The target is a YCII-related domain-containing protein.

Target sequence: MNKYLVIYHAPVSAVKAMASATDEEKAAAMQPWFAWKEEMGEHLLDMGSPLFGGLKLNDNGTAVASQKEVTGYSMIQAASYDQAKELLIGHPHLRNGACEIEVHEAISM

Starting minibinder sequence: SPPGGRSPEEEIAILQLQIAFEIMQRGDDDPEAKRRLAPLLERLAREAPPEHASFYRFLLRELRR

Folding the sequences together gives this model.
């Protein structure tokens, strides 16, 4: 089994739309995340956390707001990138066409 | 760094999302997480404005599933 970092991206407009949604709409949006967590079983190593307000560090010792639109992460395990991709097909985050998922193997020795 | 003003609605949504991820992360077999979060969610569901109470009731159901 290999470990994979799952990175969630969403534009500011999608984050603002969720923030202004009704509680019923928020619950409906979150329920498939709970279902995905259950479906993953042993493949889910770390559900992760939402991420907001990230920094980009510069070589001159300053920090600015990140522009990478990273909004969360999870850690999963799978036999290959192909399996990692299959586990993420139909993920609730991708129901919004402006939202994206990246998956990167955490290489171990 | 520039002032990052978030509206109260945005701060509430971020808190709601953070609690949802905490519930998913802890799973059903973490009694300490259940012990910490259940009374908070019960208070939020009771004391929050009516337009926000239903989400906290949804989270309570997921915590107790």
């Amino acid at each position: 089994m290999n470990k994979y970092l799952v990175i969630y991206h969403a534009p500011v407009s999608a984050v603002k739309a969720m923030a202004s949604a009704t509680d019923e709409e928020k619950a409906a949006a979150m329920q498939p995340w709970f279902a995905w967590k259950e479906e993953m079983g042993e493949h889910l190593l770390d559900m992760g956390s939402p991420l907001f307000g990230g920094l980009k560090l510069n070589d001159n010792g300053t920090a600015v707001a990140s522009q990478k639109e990273v909004t969360g992460y999870s850690m999963i395990q799978a036999a290959s990138y192909d399996q990692a991709k299959e586990l993420l097909i139909g993920h609730p985050h991708l129901r919004n066409g402006a939202c994206e998922i990246e998956v990167h193997e955490a290489i171990s020795m | 760094s520039p002032p990052g003003g978030r509206s109260p609605e945005e701060e509430i949504a971020i808190l709601q999302l953070q609690i949802a991820f905490e519930i998913m992360q802890r799973g059903d077999d973490d009694p300490e997480a259940k012990r910490r979060l259940a009374p908070l969610l019960e208070r939020l569901a009771r004391e929050a404005p009516p337009e926000h109470a239903s989400f906290y009731r949804f989270l309570l159901r997921e915590l107790r599933r």

All structures and outcomes described here were predicted by computation, and none was measured in an experiment.

## Mutant 1: position 16

Gln16, in the binder's first helix, was changed to Lys, and predicted binding was improved. The glutamine had donated or accepted a hydrogen bond at target Lys26. The lysine instead formed a salt bridge with target Asp23, while binder Glu9 gained contact with target Ser20. The new positive charge lay close to that of target Lys26, but the attraction to the aspartate apparently outweighed this repulsion. The mutant became the parent sequence, the basis for further edits and comparisons.

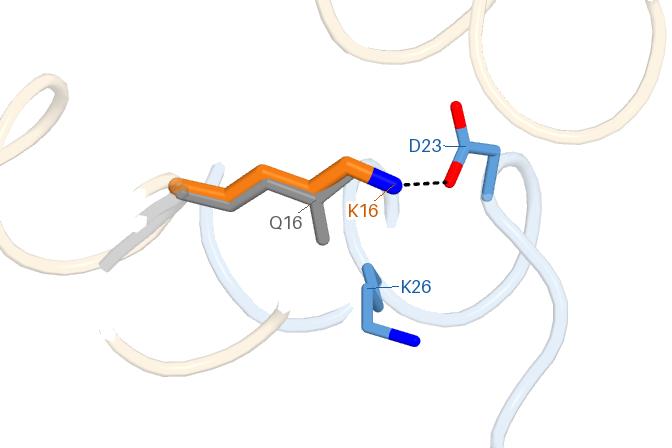
Gln16 to Lys beside target Asp23 and Lys26, with the old side chain gray, the new one orange and target residues blue. Here and below, any dashes link polar atoms that lie close in one sampled model; some don't hold up in repeat predictions, and the text doesn't count them.

## Mutant 2: position 9

Changing Glu9 to Asp in the first helix left predicted binding unchanged. The glutamate had rested against target Ala19 and Ser20, whereas the shorter aspartate only grazed Ala19. Elsewhere, binder Arg6 settled against target Phe52 and binder Leu17 lost target Met30. Either the contacts at position 9 mattered little or these shifts balanced out. Glu9 was retained.

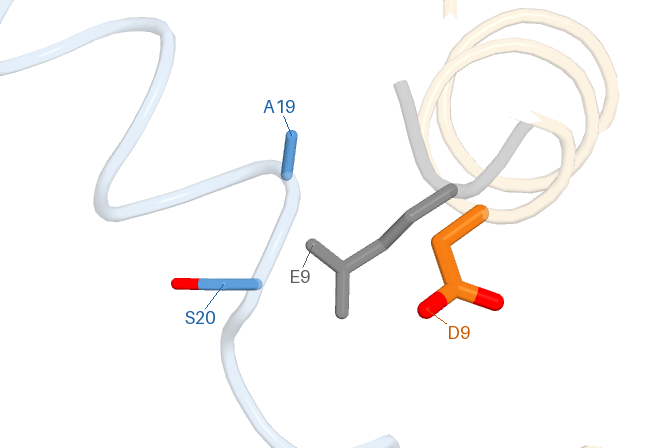
Glu9 to Asp, with target Ala19 and Ser20.

## Mutant 3: positions 24 and 55

Met24 to Leu was combined with Phe55 to Ile, and the mutant ranked far lower. No reliable binding arrangement emerged. In the parent sequence, Met24 of the first helix lay against target Trp33, Phe34, Lys37 and Met47. Phe55 of the third helix covered target Asp23, Lys26, Ala27 and Met30, with its backbone hydrogen bonded to that aspartate. Both replacements were hydrophobic but branched, and their effects could not be separated here. Neither was kept.

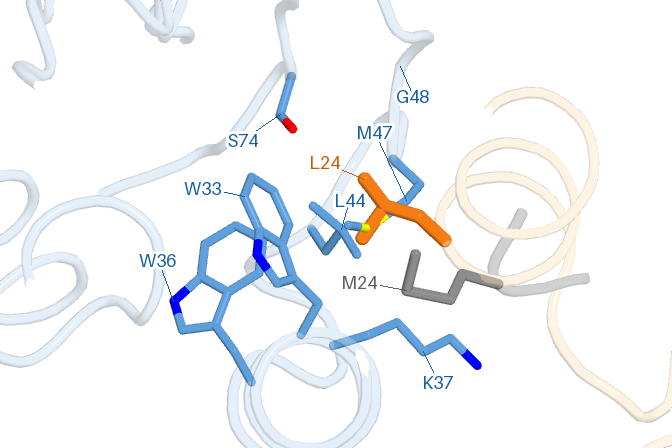
Met24 to Leu overlaid on the parent's pose, with target residues including Trp33, Lys37 and Met47.

## Mutant 4: position 24

Met24 to Leu on its own was predicted to be very harmful. The leucine still touched target Trp33, Phe34, Lys37 and Met47, but its neighbors rearranged. Binder Gln25 gained hydrogen bonds to target Ser49 and the backbone of Gly48, while binder Ile14 and Leu17 lost target Phe52 and Met30, respectively. A flexible, unbranched methionine may fit this site in a way that leucine cannot without disturbing packing along the helix. Met24 stayed, and this edit alone could have accounted for the previous result.

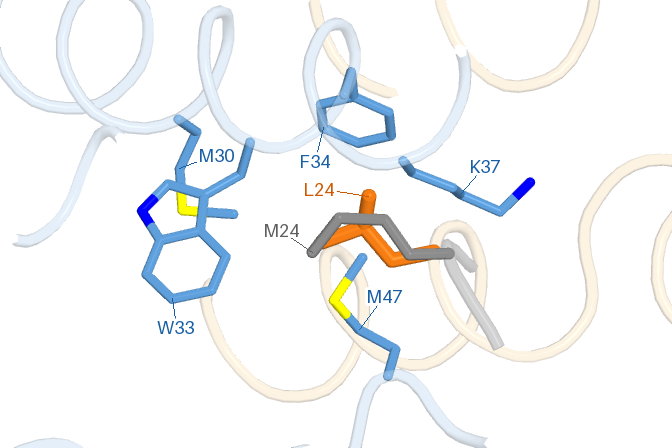
Met24 to Leu among target Met30, Trp33, Phe34, Lys37 and Met47.

## Mutant 5: position 17

With Leu17 changed to Ala, predicted binding was much weaker. The leucine had projected from the first helix onto target Met30, Pro50 and Phe52, and the mutant could not be docked with confidence. A lone methyl group would probably leave a gap over this nonpolar patch. The parent sequence kept its leucine.

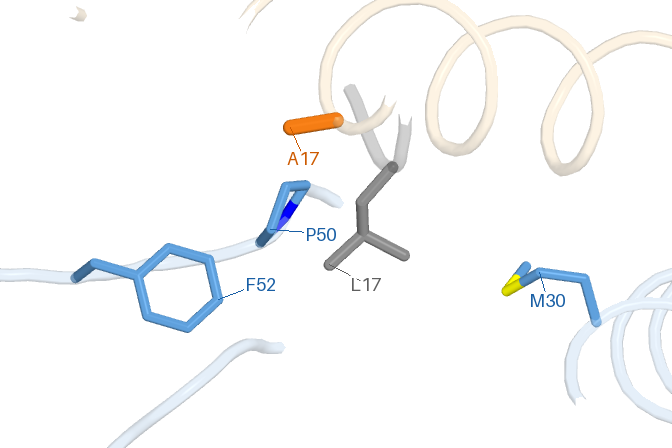
Leu17 to Ala overlaid on the parent's pose, with target Met30, Pro50 and Phe52.

## Mutant 6: position 62

The edit Glu62 to Asp, in the third helix, greatly reduced predicted binding. The glutamate had lain against target Phe34 and hydrogen bonded to target Gln31, but the mutant's placement was uncertain. Aspartate carries the same charge on a chain one methylene shorter, so it may have offered the aromatic ring too little hydrocarbon. It also favors helices less. The edit was dropped.

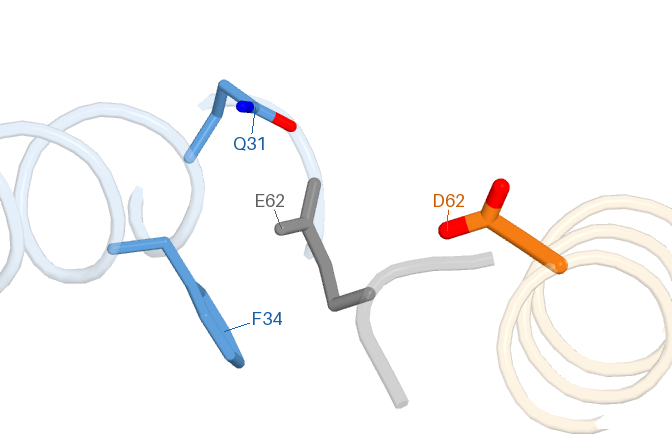
Glu62 to Asp overlaid on the parent's pose, with target Gln31 and Phe34.

## Mutant 7: position 6

Arg6, in the binder's N-terminal loop, was replaced by Leu, and the mutant ranked far below the parent sequence. No dependable complex was obtained. The arginine had only brushed target Phe52, so its contacts did not explain a loss of this size. Arg6 was retained.

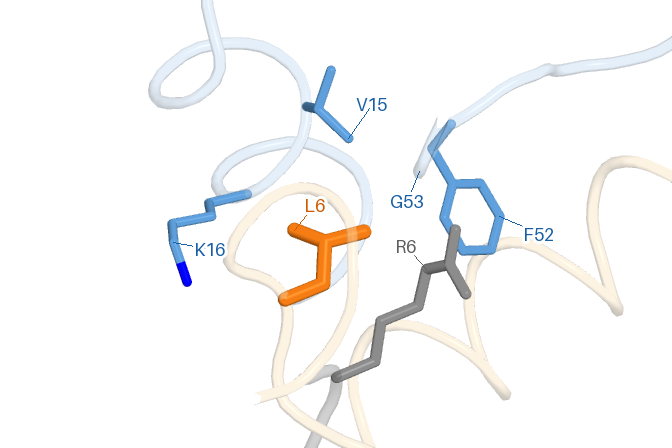
Arg6 to Leu, with target Val15, Lys16, Phe52 and Gly53.

## Mutant 8: position 13

Ala13 to Leu, in the first helix, gave stronger predicted binding. The alanine had reached only target Ala19. The leucine kept that contact and extended to target Met18 and Lys26, probably burying nonpolar surface that the methyl group had left open. Lysine can contribute to such packing through the hydrocarbon stretch beneath its charged tip. The gain came despite the loss of the hydrogen bond between binder Glu62 and target Gln31. This mutant, carrying Leu13 and Lys16, became the parent sequence.

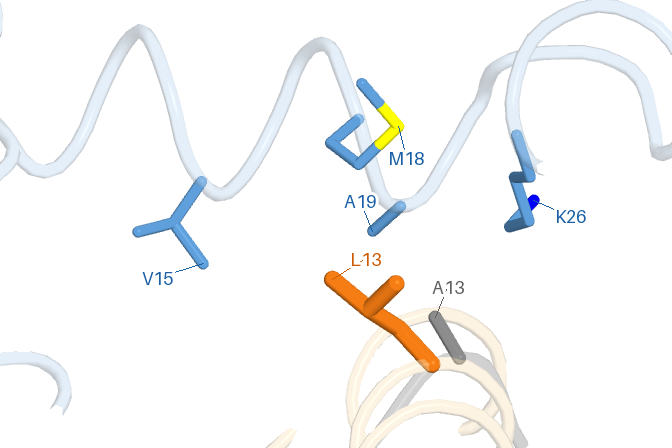
Ala13 to Leu, with target Val15, Met18, Ala19 and Lys26.

## Mutant 9: position 51

Glu51 to Gln, in the loop before the third helix, was predicted to be harmless. Both side chains made only marginal contact with target Asp23, which may be why removing a negative charge brought no benefit. The hydrogen bond from binder Glu62 to target Gln31 returned without raising the rank, again suggesting that it counted for little. The edit was not carried forward.

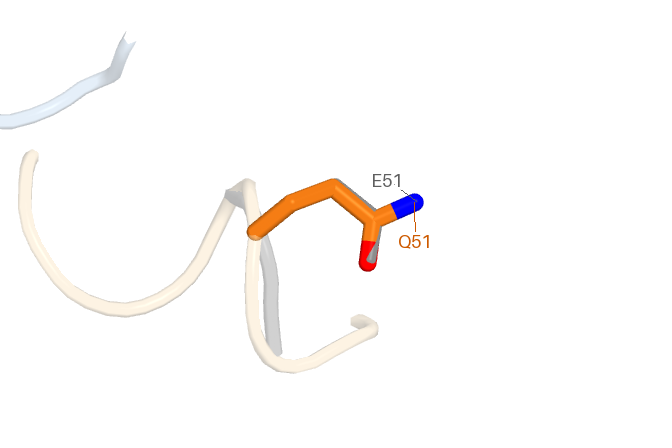
Glu51 to Gln, with no target residue near enough to be drawn.

## Mutant 10: positions 59 and 62

Leu59 to Lys and Glu62 to Ala were made together, and predicted binding was sharply reduced. Both original residues had pressed on target Phe34 from the third helix, and no convincing pose remained after the change. One edit brought a charge to a hydrophobic contact and the other removed most of a side chain. Either could have spoiled the packing around the ring, and both were discarded.

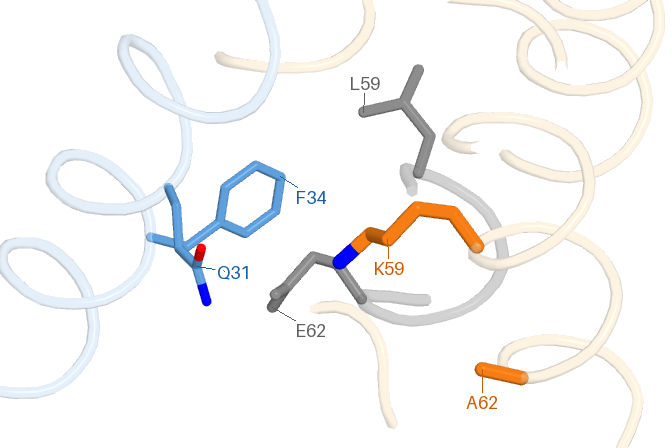
Leu59 to Lys and Glu62 to Ala overlaid on the parent's pose, with target Gln31 and Phe34.

## Mutant 11: positions 20 and 21

A mutant pairing Ala20 to Tyr with Phe21 to Leu ranked much lower, and its position on the target was unresolved. In the parent's first helix, Ala20 sat against target Phe34, while Phe21 spread across target Trp33 and the loop from Met47 to Pro50. Tyrosine may have been too bulky for the first site, or leucine too small and not flat enough for the second. Neither edit was tested alone or kept.

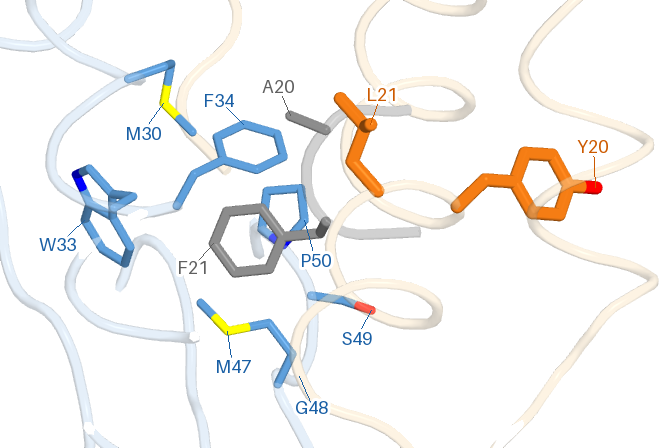
Ala20 to Tyr and Phe21 to Leu overlaid on the parent's pose, with target Trp33, Phe34 and Met47 to Pro50.

## Mutant 12: position 24

When Met24 was changed to Phe, predicted binding became far weaker. The methionine's contacts with target Trp33, Phe34, Lys37 and Met47 gave way to a complex that could not be modelled reliably. A rigid ring had thus fared poorly, as had the branched leucine. The site seemed to need methionine's slender, adaptable shape as well as its hydrophobicity, and Met24 remained.

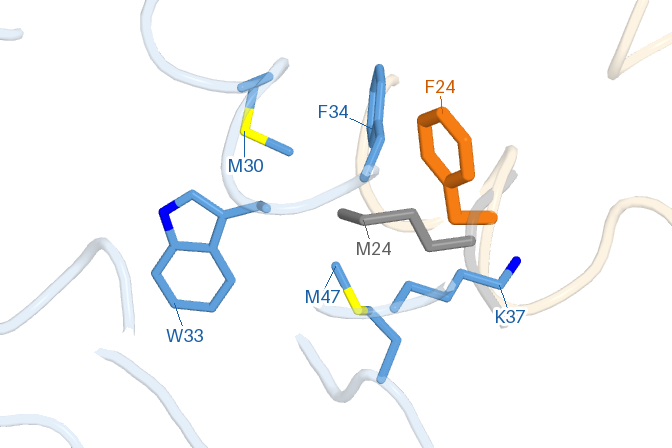
Met24 to Phe among target Met30, Trp33, Phe34, Lys37 and Met47.

## Mutant 13: position 53

Ala53 to Pro, at the start of the third helix, was predicted to be strongly harmful. The alanine had scarcely touched target Asp23, so lost side-chain contact was an unlikely reason for the mutant's ill-defined docking. Proline restricts the backbone and lacks an amide hydrogen, and it may have distorted the turn that presents binder Phe55 to the same aspartate. The alanine was kept.

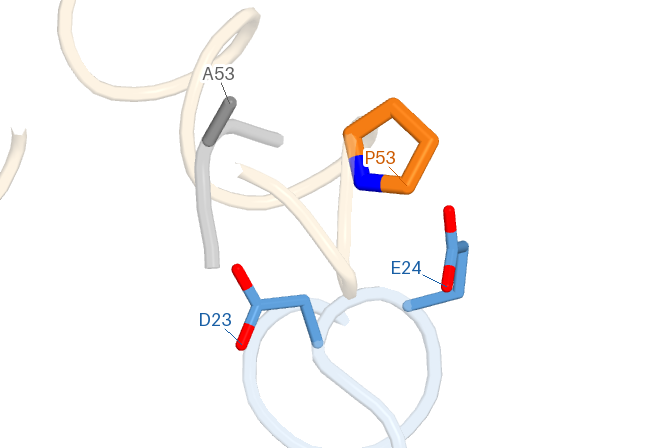
Ala53 to Pro overlaid on the parent's pose, with target Asp23 and Glu24.

## Mutant 14: position 62

Predicted binding was essentially unchanged by Glu62 to Arg. The arginine lay against target Phe34 as the glutamate had. Binder Arg6 gained a hydrogen bond to the backbone of target Phe52, binder Ala20 moved from target Phe34 to Met30, and binder Leu17 lost that methionine. Since reversing the charge was tolerated and shortening the chain to aspartate was not, length appeared more important here than charge. The parent sequence retained Glu62.

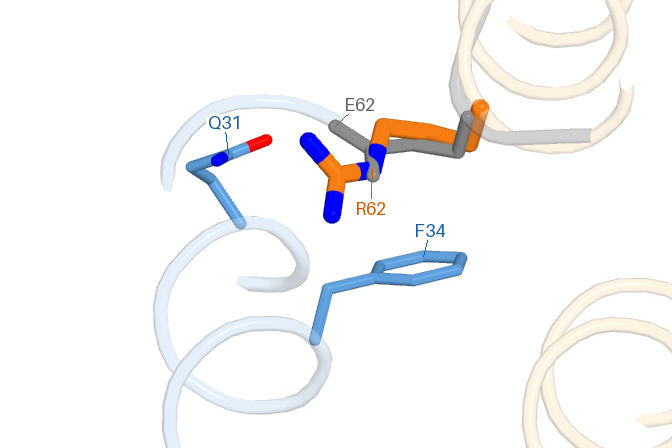
Glu62 to Arg, with target Gln31 and Phe34.

## Mutant 15: positions 55 and 58

Phe55 to Met together with Phe58 to Ile greatly weakened predicted binding. The original rings had lined a target helix, with Phe55 over its Asp23, Lys26, Ala27 and Met30, and Phe58 over its Ala27, Met30, Gln31 and Phe34. The mutant had no trustworthy pose. Smaller aliphatic side chains probably could not reproduce this broad coverage, although the share of each edit was unknown. Both phenylalanines stayed.

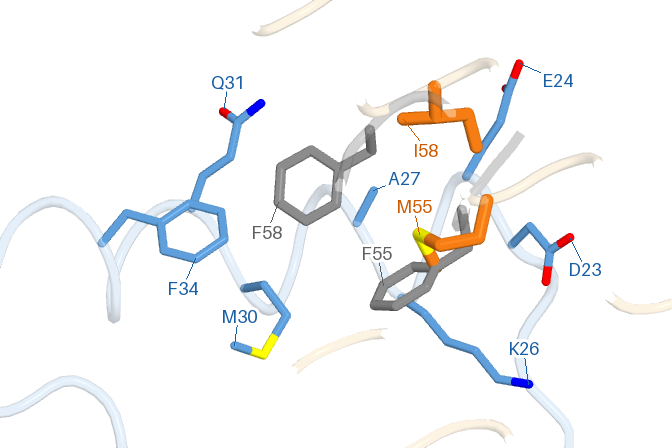
Phe55 to Met and Phe58 to Ile, with target residues including Asp23, Ala27, Met30 and Phe34.

## Mutant 16: positions 13 and 25

Leu13 to Ile and Gln25 to Asn, both in the first helix, produced a mutant that ranked far lower. Leu13 had contacted target Met18, Ala19 and Lys26, while Gln25 had lain against target Asp46 and Met47 and hydrogen bonded to the latter's backbone. The binder now shifted, putting Ile13 on target Phe34 and Asn25 on target Ala19. Binder Glu9 and Ala20 also lost their packing partners. Branching near the backbone at position 13, shorter reach at position 25, or both may have undermined the original fit. Neither edit was retained.

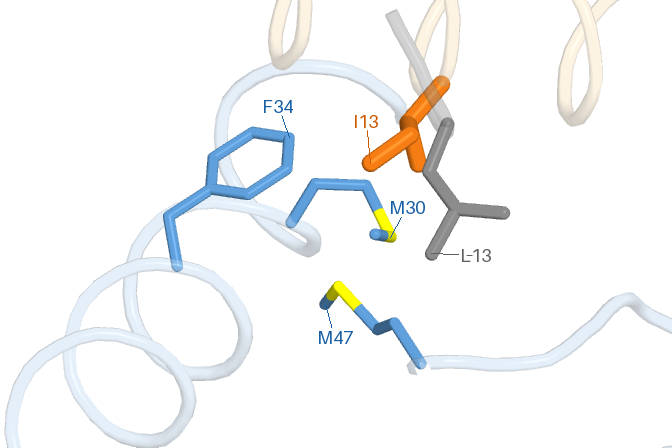
Leu13 to Ile, with the old binder overlaid on the new pose and target Met30, Phe34 and Met47 drawn.

## Mutant 17: position 62

Glu62 to Asp was tried again, now with Leu13 present, and predicted binding was greatly reduced. The mutant once more lacked a credible docking position. This time the parent's glutamate touched target Phe34 without bonding to target Gln31, so loss of that hydrogen bond could not explain the result. Shorter reach or poorer helix formation remained plausible, and the edit was set aside.

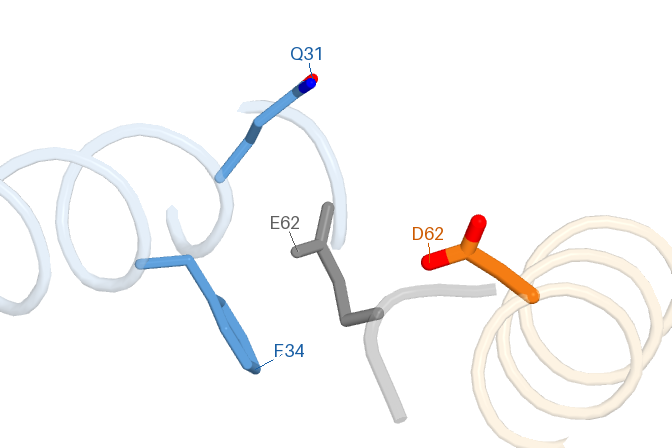
Glu62 to Asp overlaid on the parent's pose, beside target Gln31 and Phe34.

## Mutant 18: positions 29 and 54

Asp29 to Thr and Ser54 to Gly were introduced together, and predicted binding was improved. Position 29, in the loop after the first helix, had no persistent target contact before or after. Near the start of the third helix, Ser54 had hydrogen bonded to target Glu24, whereas Gly54 bonded through its backbone to target Asp23. Removing the side chain may have let the helix's exposed amide groups approach that carboxylate. An indirect effect of Thr29 could not be excluded, and both edits were kept.

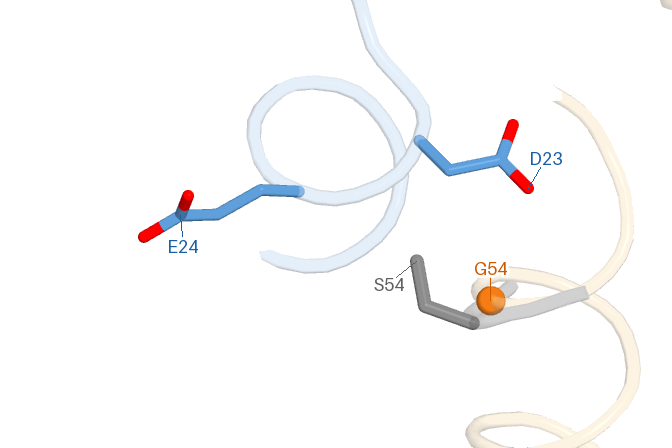
Ser54 to Gly, with target Asp23 and Glu24.

## The final design

The last mutant was the best overall. It combined Ala13 to Leu, Gln16 to Lys, Asp29 to Thr and Ser54 to Gly, ranked far higher than the starting design, and had a confidently predicted interface.

Final sequence: SPPGGRSPEEEILILKLQIAFEIMQRGDTDPEAKRRLAPLLERLAREAPPEHAGFYRFLLRELRR

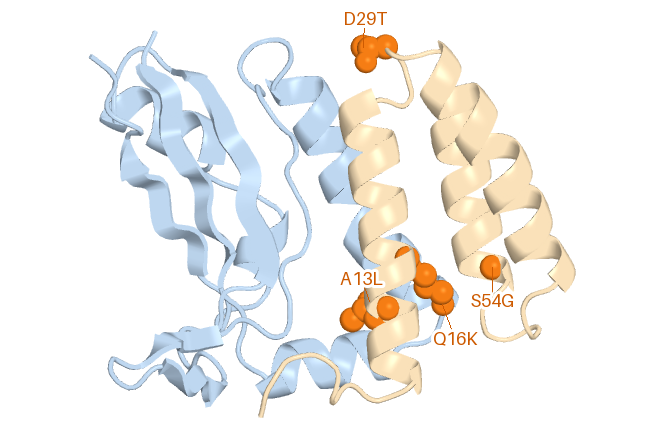
The final complex, with the target pale blue, the binder pale orange and side chains that differ from the start shown as orange spheres.

## What the target wants

The predictions favored a closely fitted hydrophobic face on the binder's first and third helices. Single edits supported leucine at position 13 against target Met18, Ala19 and Lys26, leucine at 17 against target Met30 and Pro50, and methionine at 24 among target Trp33, Phe34, Lys37 and Met47. Position 62 accepted a long side chain of either charge against target Phe34. Binder Ala20, Phe21, Gln25, Phe55, Phe58 and Leu59 also carried the interface, but the case for keeping them rested on contacts and paired edits.

The favored polar partner was target Asp23, which was met by binder Lys16 and the backbones of Gly54 and Phe55. At the other end of the interface, binder Asp28 formed a salt bridge with target Lys37, though near the like charge of target Glu38, and its value was untested.

The predictions argued against leucine or phenylalanine at binder position 24, alanine at 17, aspartate at 62, proline at 53 and, for unclear reasons, leucine at 6. Even chemically conservative edits could be very costly where a side chain's length and shape appeared to set the fit.